# Mutating a nanobody against a response regulatory domain

The target was a response regulatory domain-containing protein, of which the sequence shown may represent a single domain.

Target sequence: MTATILLIDDNAVQVATRQAILRRAGYYAIAVLNPKQALDQFQGSGFAAPIDLVITDHIMPGMNGSEFVSQLRQTQPLLPVLVISGLEEAEDEYTGLNVLFRLKPLPPDNLLASVDSLVAHPA

Starting nanobody (VHH) sequence: QVQLVESGGGMVQPGGSLRLSCAASGFTFSNYDMSWVRRAPGKGPEWVSSIDPDSRFTLYADSVKGRFTISRDNAKNTLYLQMNSLKPEDTALYYCAKVDWIEMGLLKDWGQGTQVTVSS

Predicted starting complex, target first:
Amino acid sequence: MTATILLIDDNAVQVATRQAILRRAGYYAIAVLNPKQALDQFQGSGFAAPIDLVITDHIMPGMNGSEFVSQLRQTQPLLPVLVISGLEEAEDEYTGLNVLFRLKPLPPDNLLASVDSLVAHPA
Amino acid sequence: QVQLVESGGGMVQPGGSLRLSCAASGFTFSNYDMSWVRRAPGKGPEWVSSIDPDSRFTLYADSVKGRFTISRDNAKNTLYLQMNSLKPEDTALYYCAKVDWIEMGLLKDWGQGTQVTVSS
Repeated sequence: MTATILLIDDNAVQVATRQAILRRAGYYAIAVLNPKQALDQFQGSGFAAPIDLVITDHIMPGMNGSEFVSQLRQTQPLLPVLVISGLEEAEDEYTGLNVLFRLKPLPPDNLLASVDSLVAHPA
Repeated sequence: QVQLVESGGGMVQPGGSLRLSCAASGFTFSNYDMSWVRRAPGKGPEWVSSIDPDSRFTLYADSVKGRFTISRDNAKNTLYLQMNSLKPEDTALYYCAKVDWIEMGLLKDWGQGTQVTVSS
């Protein structure tokens, strides 16, 4: 019933803000600051709940969003992904990765609308 | 520093009930998501249930929905799992775990576990 969202973003303030927005709207949101650790958890002991949607930032140290999603698709071909980026040109890096791409700034209502559209169909 | 102590396990027949408790110390319990995880003999860890600080979100694995209820008492720093209609496949070592969002939404700190055995 409750959709669980994994937020991946190296910016702790931004991820905490998005987590609060999502939880207030009725989504269970789990925050991860390190994309490599998130990949390890998909293959290991798992998260605090099964993941229904991934929201990832694009610019992150060590592994950007497109690198993360490319690796994620090796084991999770159908998991919905929302990418949030400050760089419009970064969208091309996600070609063939089956993501929804959104530019910053992404206001709370637009974030929630994107999330709702992505979780409404797979349930 | 973080300490999680599970209790309330035991042997029970199929259809029976148990209530597990987890006493927490060494951190501000009321600020953290908490989870129950179990490990059946010869198997890896399996997520069972999670609860947020305000008990607004309670989440369950499909295998336990409708039979298990997670709850917390922040005044007593205690996490609970009410297990009803127990089945042999629920036999496992049950752990409570603290979820630390700063490092990740991953299960970080674990207790020693409490054994639940369901046998006919």

The site comprised strand residues including Tyr28 and Ala31, helical residues including Arg23, Gln37 and Gln41, and loop residues, notably Ser45 to Pro50. Numbering is sequential along each chain and follows no antibody scheme. All structures and binding outcomes were computational predictions, not measurements.

In the starting model, binder Asp33 in CDR1 paired with target Arg23, while Phe57 and Leu59 in CDR2 lay against target Thr2 and Tyr28. Binder Trp47 (framework) and Ser50 (CDR2) hydrogen-bonded to the backbone of target Ala48. In CDR3, Leu106 met target Gln41 and Phe47, and Leu107 met target Ala48. Each variant was made from, and compared with, the best design so far, termed the incumbent.

## D33E/G105A

Consider D33E/G105A, which greatly worsened predicted binding. Binder Asp33 had formed a salt bridge with target Arg23 and had both hydrogen-bonded and packed with Tyr28, while CDR3 Gly105 had grazed target Ile30, Ala31, Phe47 and Ala48. The variant could not be placed reliably, and the effects of the longer acid and the added methyl group could not be separated.

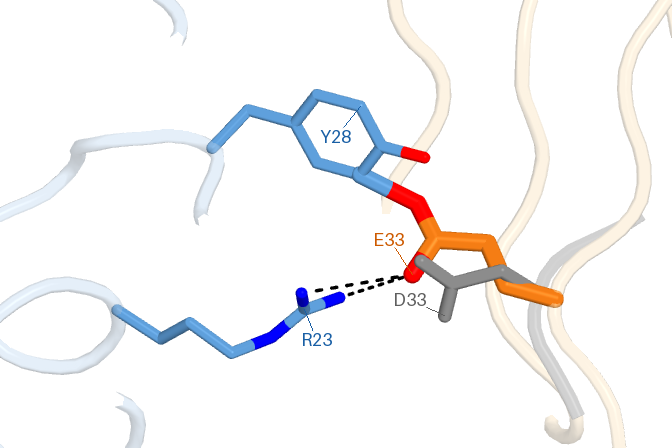
D33E beside target Arg23 and Tyr28, with the old side chain gray, the new one orange and target residues blue. Throughout, dashed lines are the polar contacts of just the one model drawn; some don't hold up in repeat predictions, and the text doesn't count them.

## S35Y

When introduced into this binder, S35Y severely impaired modelled binding. Ser35 in CDR1 had only brushed target Ala48, and no dependable complex emerged with tyrosine. The aromatic ring may have been too large for the space beside the target loop.

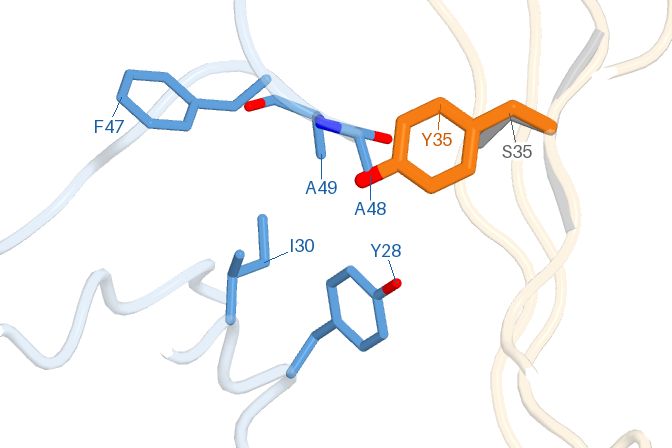
S35Y laid onto the earlier pose, near target Tyr28, Ile30, Phe47, Ala48 and Ala49.

## L59Y/L106M

The predicted interaction between the target and the L59Y/L106M variant suffered greatly. Binder Leu59 had rested against target Thr2 and Tyr28, and binder Leu106 against target Gln41 and Phe47. Either replacement could have disturbed this packing, but the variant's position was too uncertain to reveal new contacts.

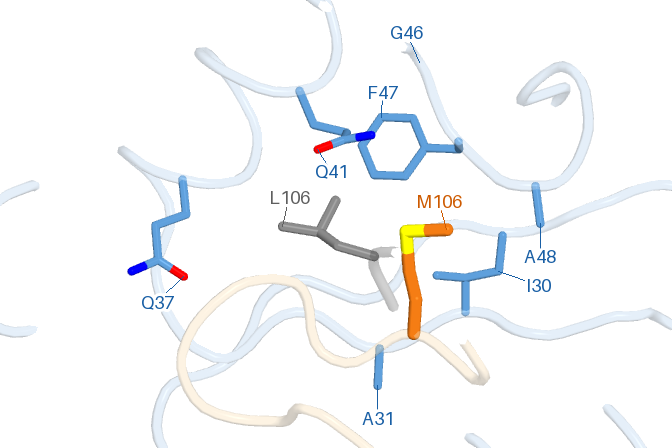
L106M among target residues including Gln37, Gln41 and Phe47.

## E103N/K108S

Grafting E103N/K108S onto the incumbent improved its predicted grip, and both CDR3 mutations were carried forward. Whereas Glu103 had scarcely reached target Gln37, Asn103 hydrogen-bonded to it and to the backbone of target Leu33. Binder Met104 also gained a backbone-to-backbone hydrogen bond with target Ala31. Position 108 made no persistent contact before or after. An amide can donate hydrogen bonds that a carboxylate cannot, which may have suited this site, although neither mutation was tested alone.

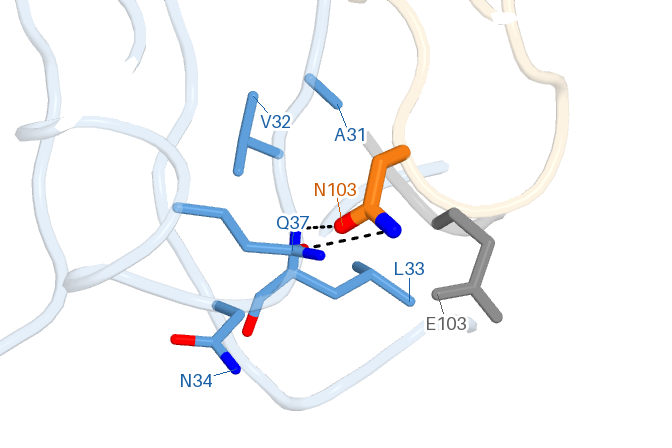
E103N beside target Ala31, Val32, Leu33, Asn34 and Gln37.

## D33W

The modelled interface after D33W was plausibly far less stable. Tryptophan removed the binder charge that had paired with target Arg23 and added bulk beside Tyr28, and no trustworthy bound arrangement was obtained. Together with the earlier glutamate-containing variant, this suggested a preference for a short acidic side chain.

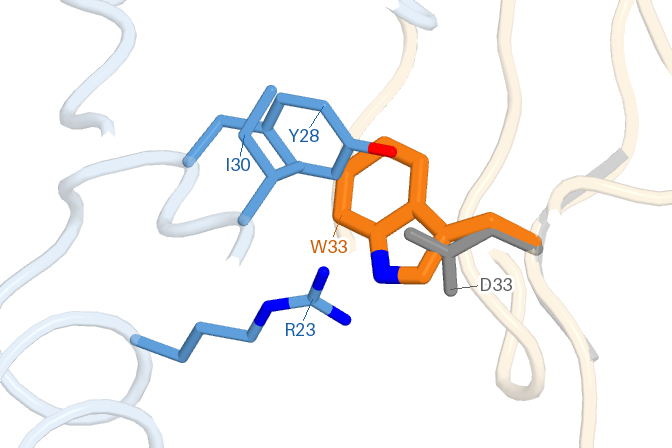
D33W laid onto the earlier pose, beside target Arg23, Tyr28 and Ile30.

## L59F

L59F was predicted to be highly unfavorable for binding. Binder Leu59 had packed against target Tyr28, whereas the phenylalanine variant had no well-defined placement. Both variants with an aromatic residue here fared badly, suggesting that leucine's shape mattered and that hydrophobicity alone was insufficient.

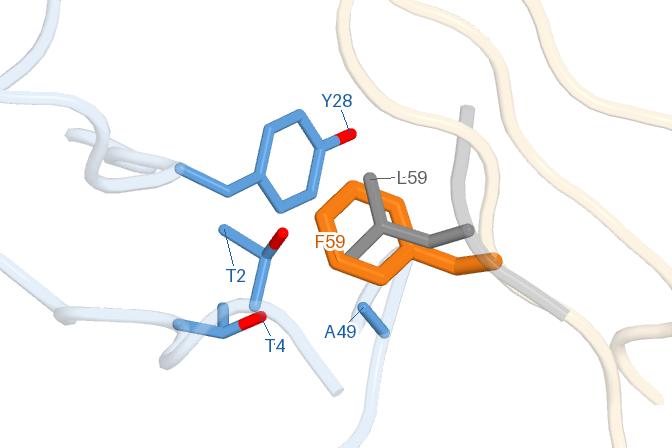
L59F near target Thr2, Thr4, Tyr28 and Ala49.

## W101G

Consider W101G, which improved predicted binding and was retained. Neither residue at this CDR3 position contacted the target consistently. Elsewhere, the backbone of binder Pro45 gained a hydrogen bond to target Ser45, while binder Asn103 lost its bond to target Gln37. These contacts did not clearly explain the gain; glycine may have let CDR3 adopt its bound shape more easily.

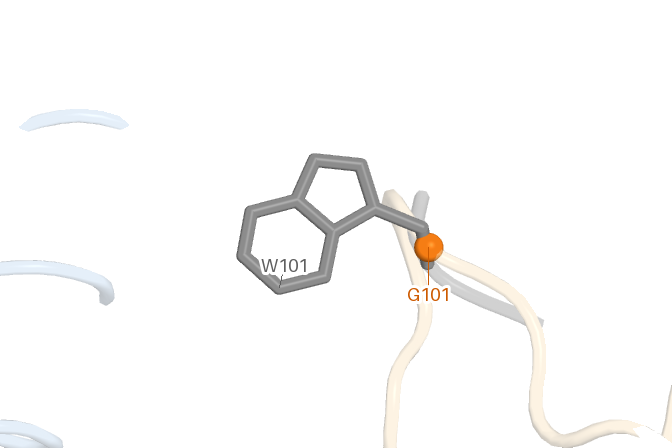
W101G, with no target residue close enough to be drawn.

## L107I

When introduced into this binder, L107I had essentially no effect on computed binding, and leucine was kept. Isoleucine preserved the backbone-to-backbone hydrogen bond with target Gly46 but lacked leucine's packing against Gly46 and Ala48. That packing therefore appeared dispensable in this setting.

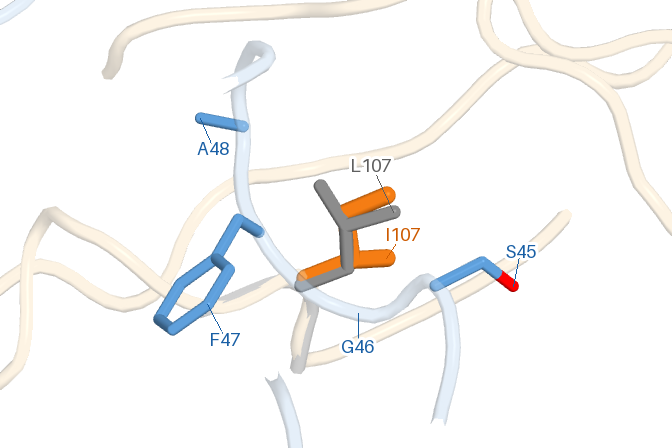
L107I beside target Ser45, Gly46, Phe47 and Ala48.

## I102A/L107P

The modelled interaction between the target and the I102A/L107P variant suffered severely. In CDR3, Ala102 lost isoleucine's marginal contact with target Leu33, and Pro107 lost both the bond to target Gly46 and leucine's packing. Binder Asn103 no longer bonded to target Leu33, and binder Pro45 exchanged its hydrogen bond to target Ser45 for packing. Proline lacks a backbone NH and restricts loop shape, making it a plausible cause, but I102A may also have contributed.

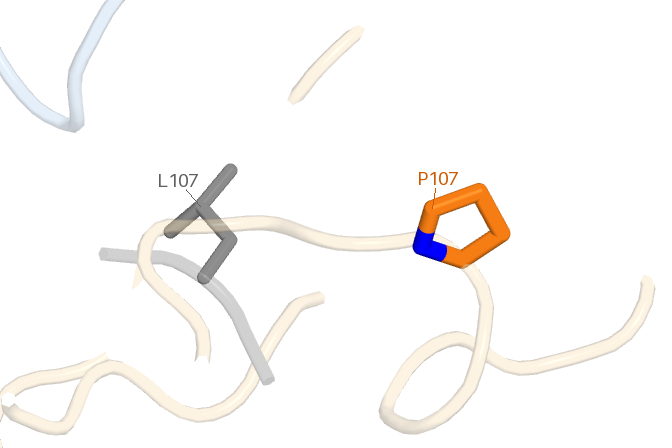
L107P with the old binder laid onto the new pose and no target residue near enough to draw.

## S35R

Grafting S35R onto the incumbent loosened its predicted grip. Unlike serine, which had only skimmed target Ala48, arginine hydrogen-bonded to the backbone of target Phe47. Binder Pro45 and Leu107 gained packing against that residue, and binder Trp47 gained a backbone bond with target Gly46. However, binder Trp47 and Ser50 both lost their hydrogen bonds to the target Ala48 backbone. The long side chain apparently rearranged the contacts with this loop at a net cost.

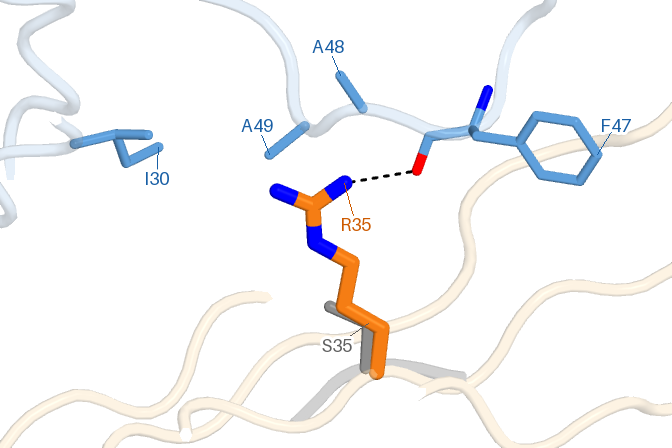
S35R near target Ile30, Phe47, Ala48 and Ala49.

## S35V

The modelled interface after S35V was plausibly more stable, and this variant became the incumbent. Valine turned serine's glancing contact with target Ala48 into packing, while binder Trp47 and Leu107 ceased packing there. Binder Leu59 regained contact with target Thr2, and binder Pro45 lost its bond to target Ser45. A small nonpolar side chain probably complemented the alanine in a space too confined for tyrosine or arginine.

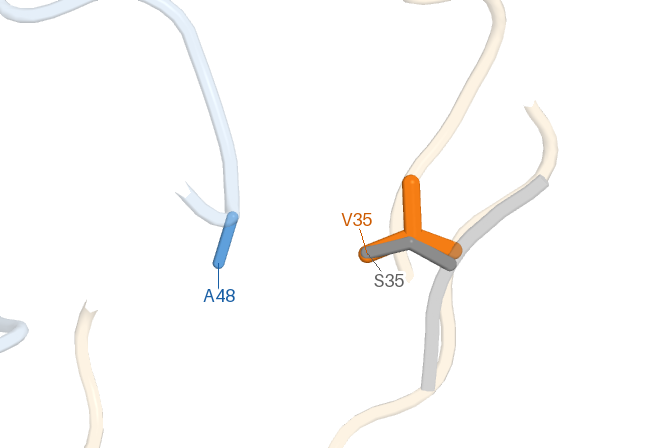
S35V beside target Ala48.

## L107Y

L107Y was strongly unfavorable for predicted binding. Binder Leu107 had shared a backbone hydrogen bond with target Gly46 and lain against Gly46 and Phe47. Tyrosine instead bonded to the target Phe47 backbone and packed against Phe47 and Ala48. Target Ala48 regained packing from binder Trp47 but lost its contact with binder Val99 and its backbone bond with binder Gly105. Across the isoleucine, proline and tyrosine variants, only the one preserving the Gly46 bond was tolerated, suggesting that backbone alignment mattered here.

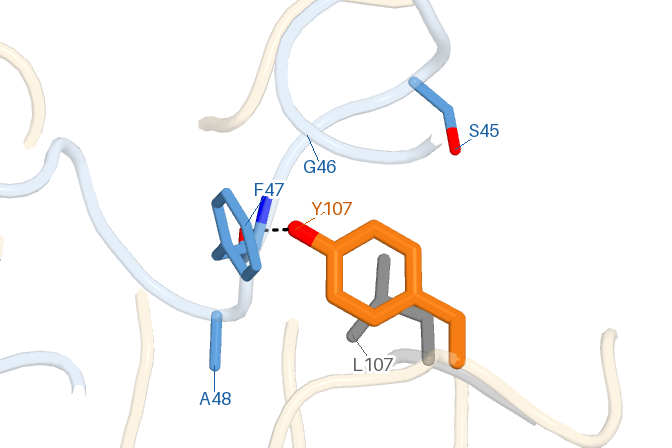
L107Y alongside target Ser45, Gly46, Phe47 and Ala48.

## G105Y

Consider G105Y, which greatly worsened computed binding. In the incumbent, Gly105 formed backbone-to-backbone hydrogen bonds with both target Ala31 and Ala48. Tyrosine replaced these with packing along target Gly46 to Ala48 and a bond to the Phe47 backbone. Binder Trp47 gained packing against target Ala48, but binder Leu59, Val99 and Asn103 each lost an interaction. The added packing seemingly could not compensate for the lost backbone pairing.

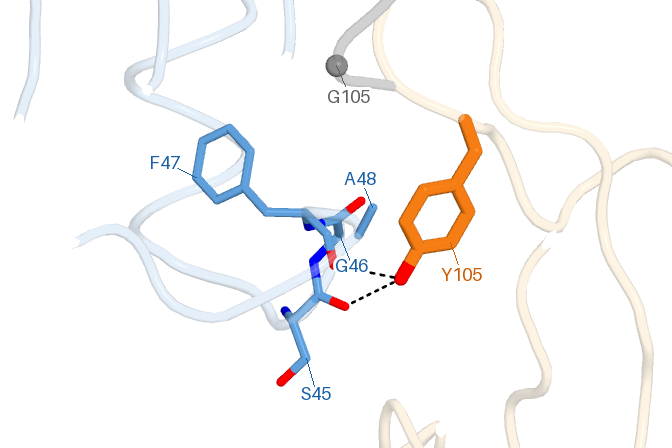
G105Y with the old binder laid onto the new pose, near target Ser45, Gly46, Phe47 and Ala48.

## G105R

When introduced into this binder, G105R severely impaired predicted binding. Arginine lost both of glycine's bonds and merely grazed target Gln37. Binder Asn103, Met104 and Leu107 also lost their bonds to target Leu33, Ala31 and Gly46, respectively, although binder Trp47 gained packing against target Ala48. Every variant replacing Gly105 fared badly, consistent with CDR3 approaching the target too closely here to accommodate a side chain.

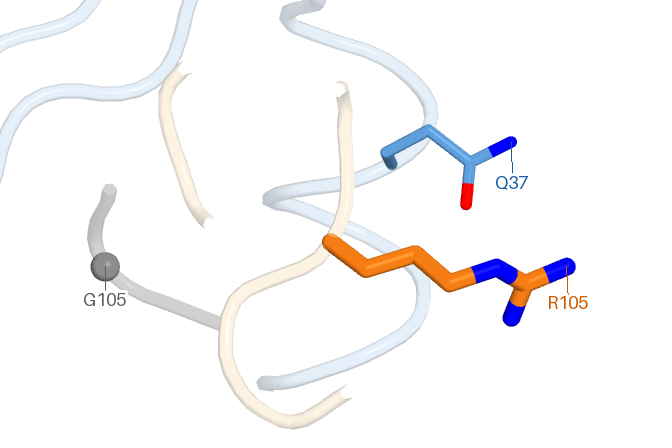
G105R with the old binder laid onto the new pose, near target Gln37.

## F57I

The predicted interaction between the target and the F57I variant suffered. Binder Phe57 had covered target Thr2, Arg23, Gly26, Tyr27 and Tyr28, whereas isoleucine reached only Arg23 and Tyr28. Binder Asn103 and Met104 also lost their bonds to target Leu33 and Ala31. The broad ring probably spanned this patch better than a compact, branched side chain.

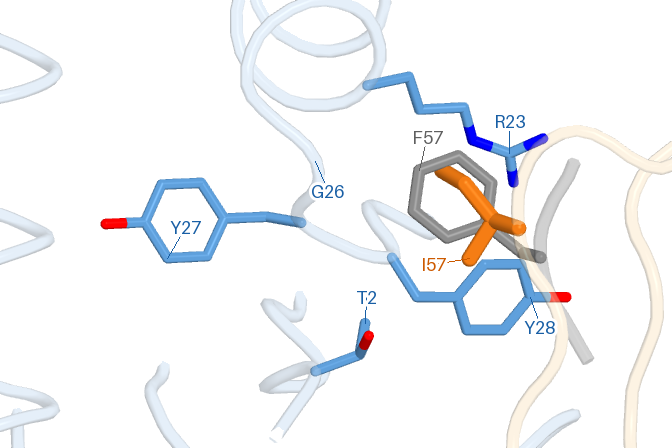
F57I among target Thr2, Arg23, Gly26, Tyr27 and Tyr28.

## Final design and target preferences

The best design carried S35V/W101G/E103N/K108S. Its predicted binding was far better than that of the starting nanobody, and its interface was modelled with confidence.

Final sequence: QVQLVESGGGMVQPGGSLRLSCAASGFTFSNYDMVWVRRAPGKGPEWVSSIDPDSRFTLYADSVKGRFTISRDNAKNTLYLQMNSLKPEDTALYYCAKVDGINMGLLSDWGQGTQVTVSS

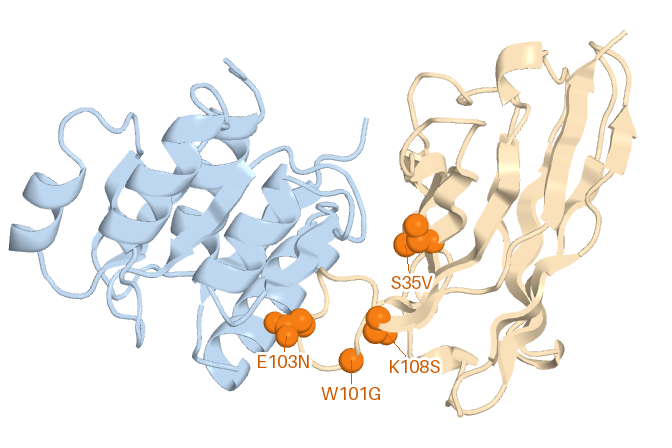
The whole final complex, with the target pale blue, the binder pale orange and the side chains changed by S35V/W101G/E103N/K108S as orange spheres.

The predictions favored a CDR3 that paired closely with the target's backbone. Binder Asn103 bonded to target Leu33, Met104 to Ala31, Gly105 to Ala31 and Ala48, and Leu107 to Gly46, while binder Leu106 packed against target Val32, Gln37, Gln41 and Phe47. Glycine was preferred at binder position 105 and, over tryptophan, at the noncontacting position 101; leucine or isoleucine suited 107.

Elsewhere on the binder, the predictions favored a short acid at 33 facing target Arg23, an aromatic ring at 57 and leucine at 59 around target Tyr28, and a small nonpolar residue at 35 against target Ala48, with the bonds from binder Trp47 and Ser50 preserved. They disfavored bulky replacements at 33, 35 and 105, aromatic residues at 59 and 107, and probably proline at 107. Mutations that gained new contacts while giving up the established hydrogen bonds to the target's backbone were consistently predicted to bind less well.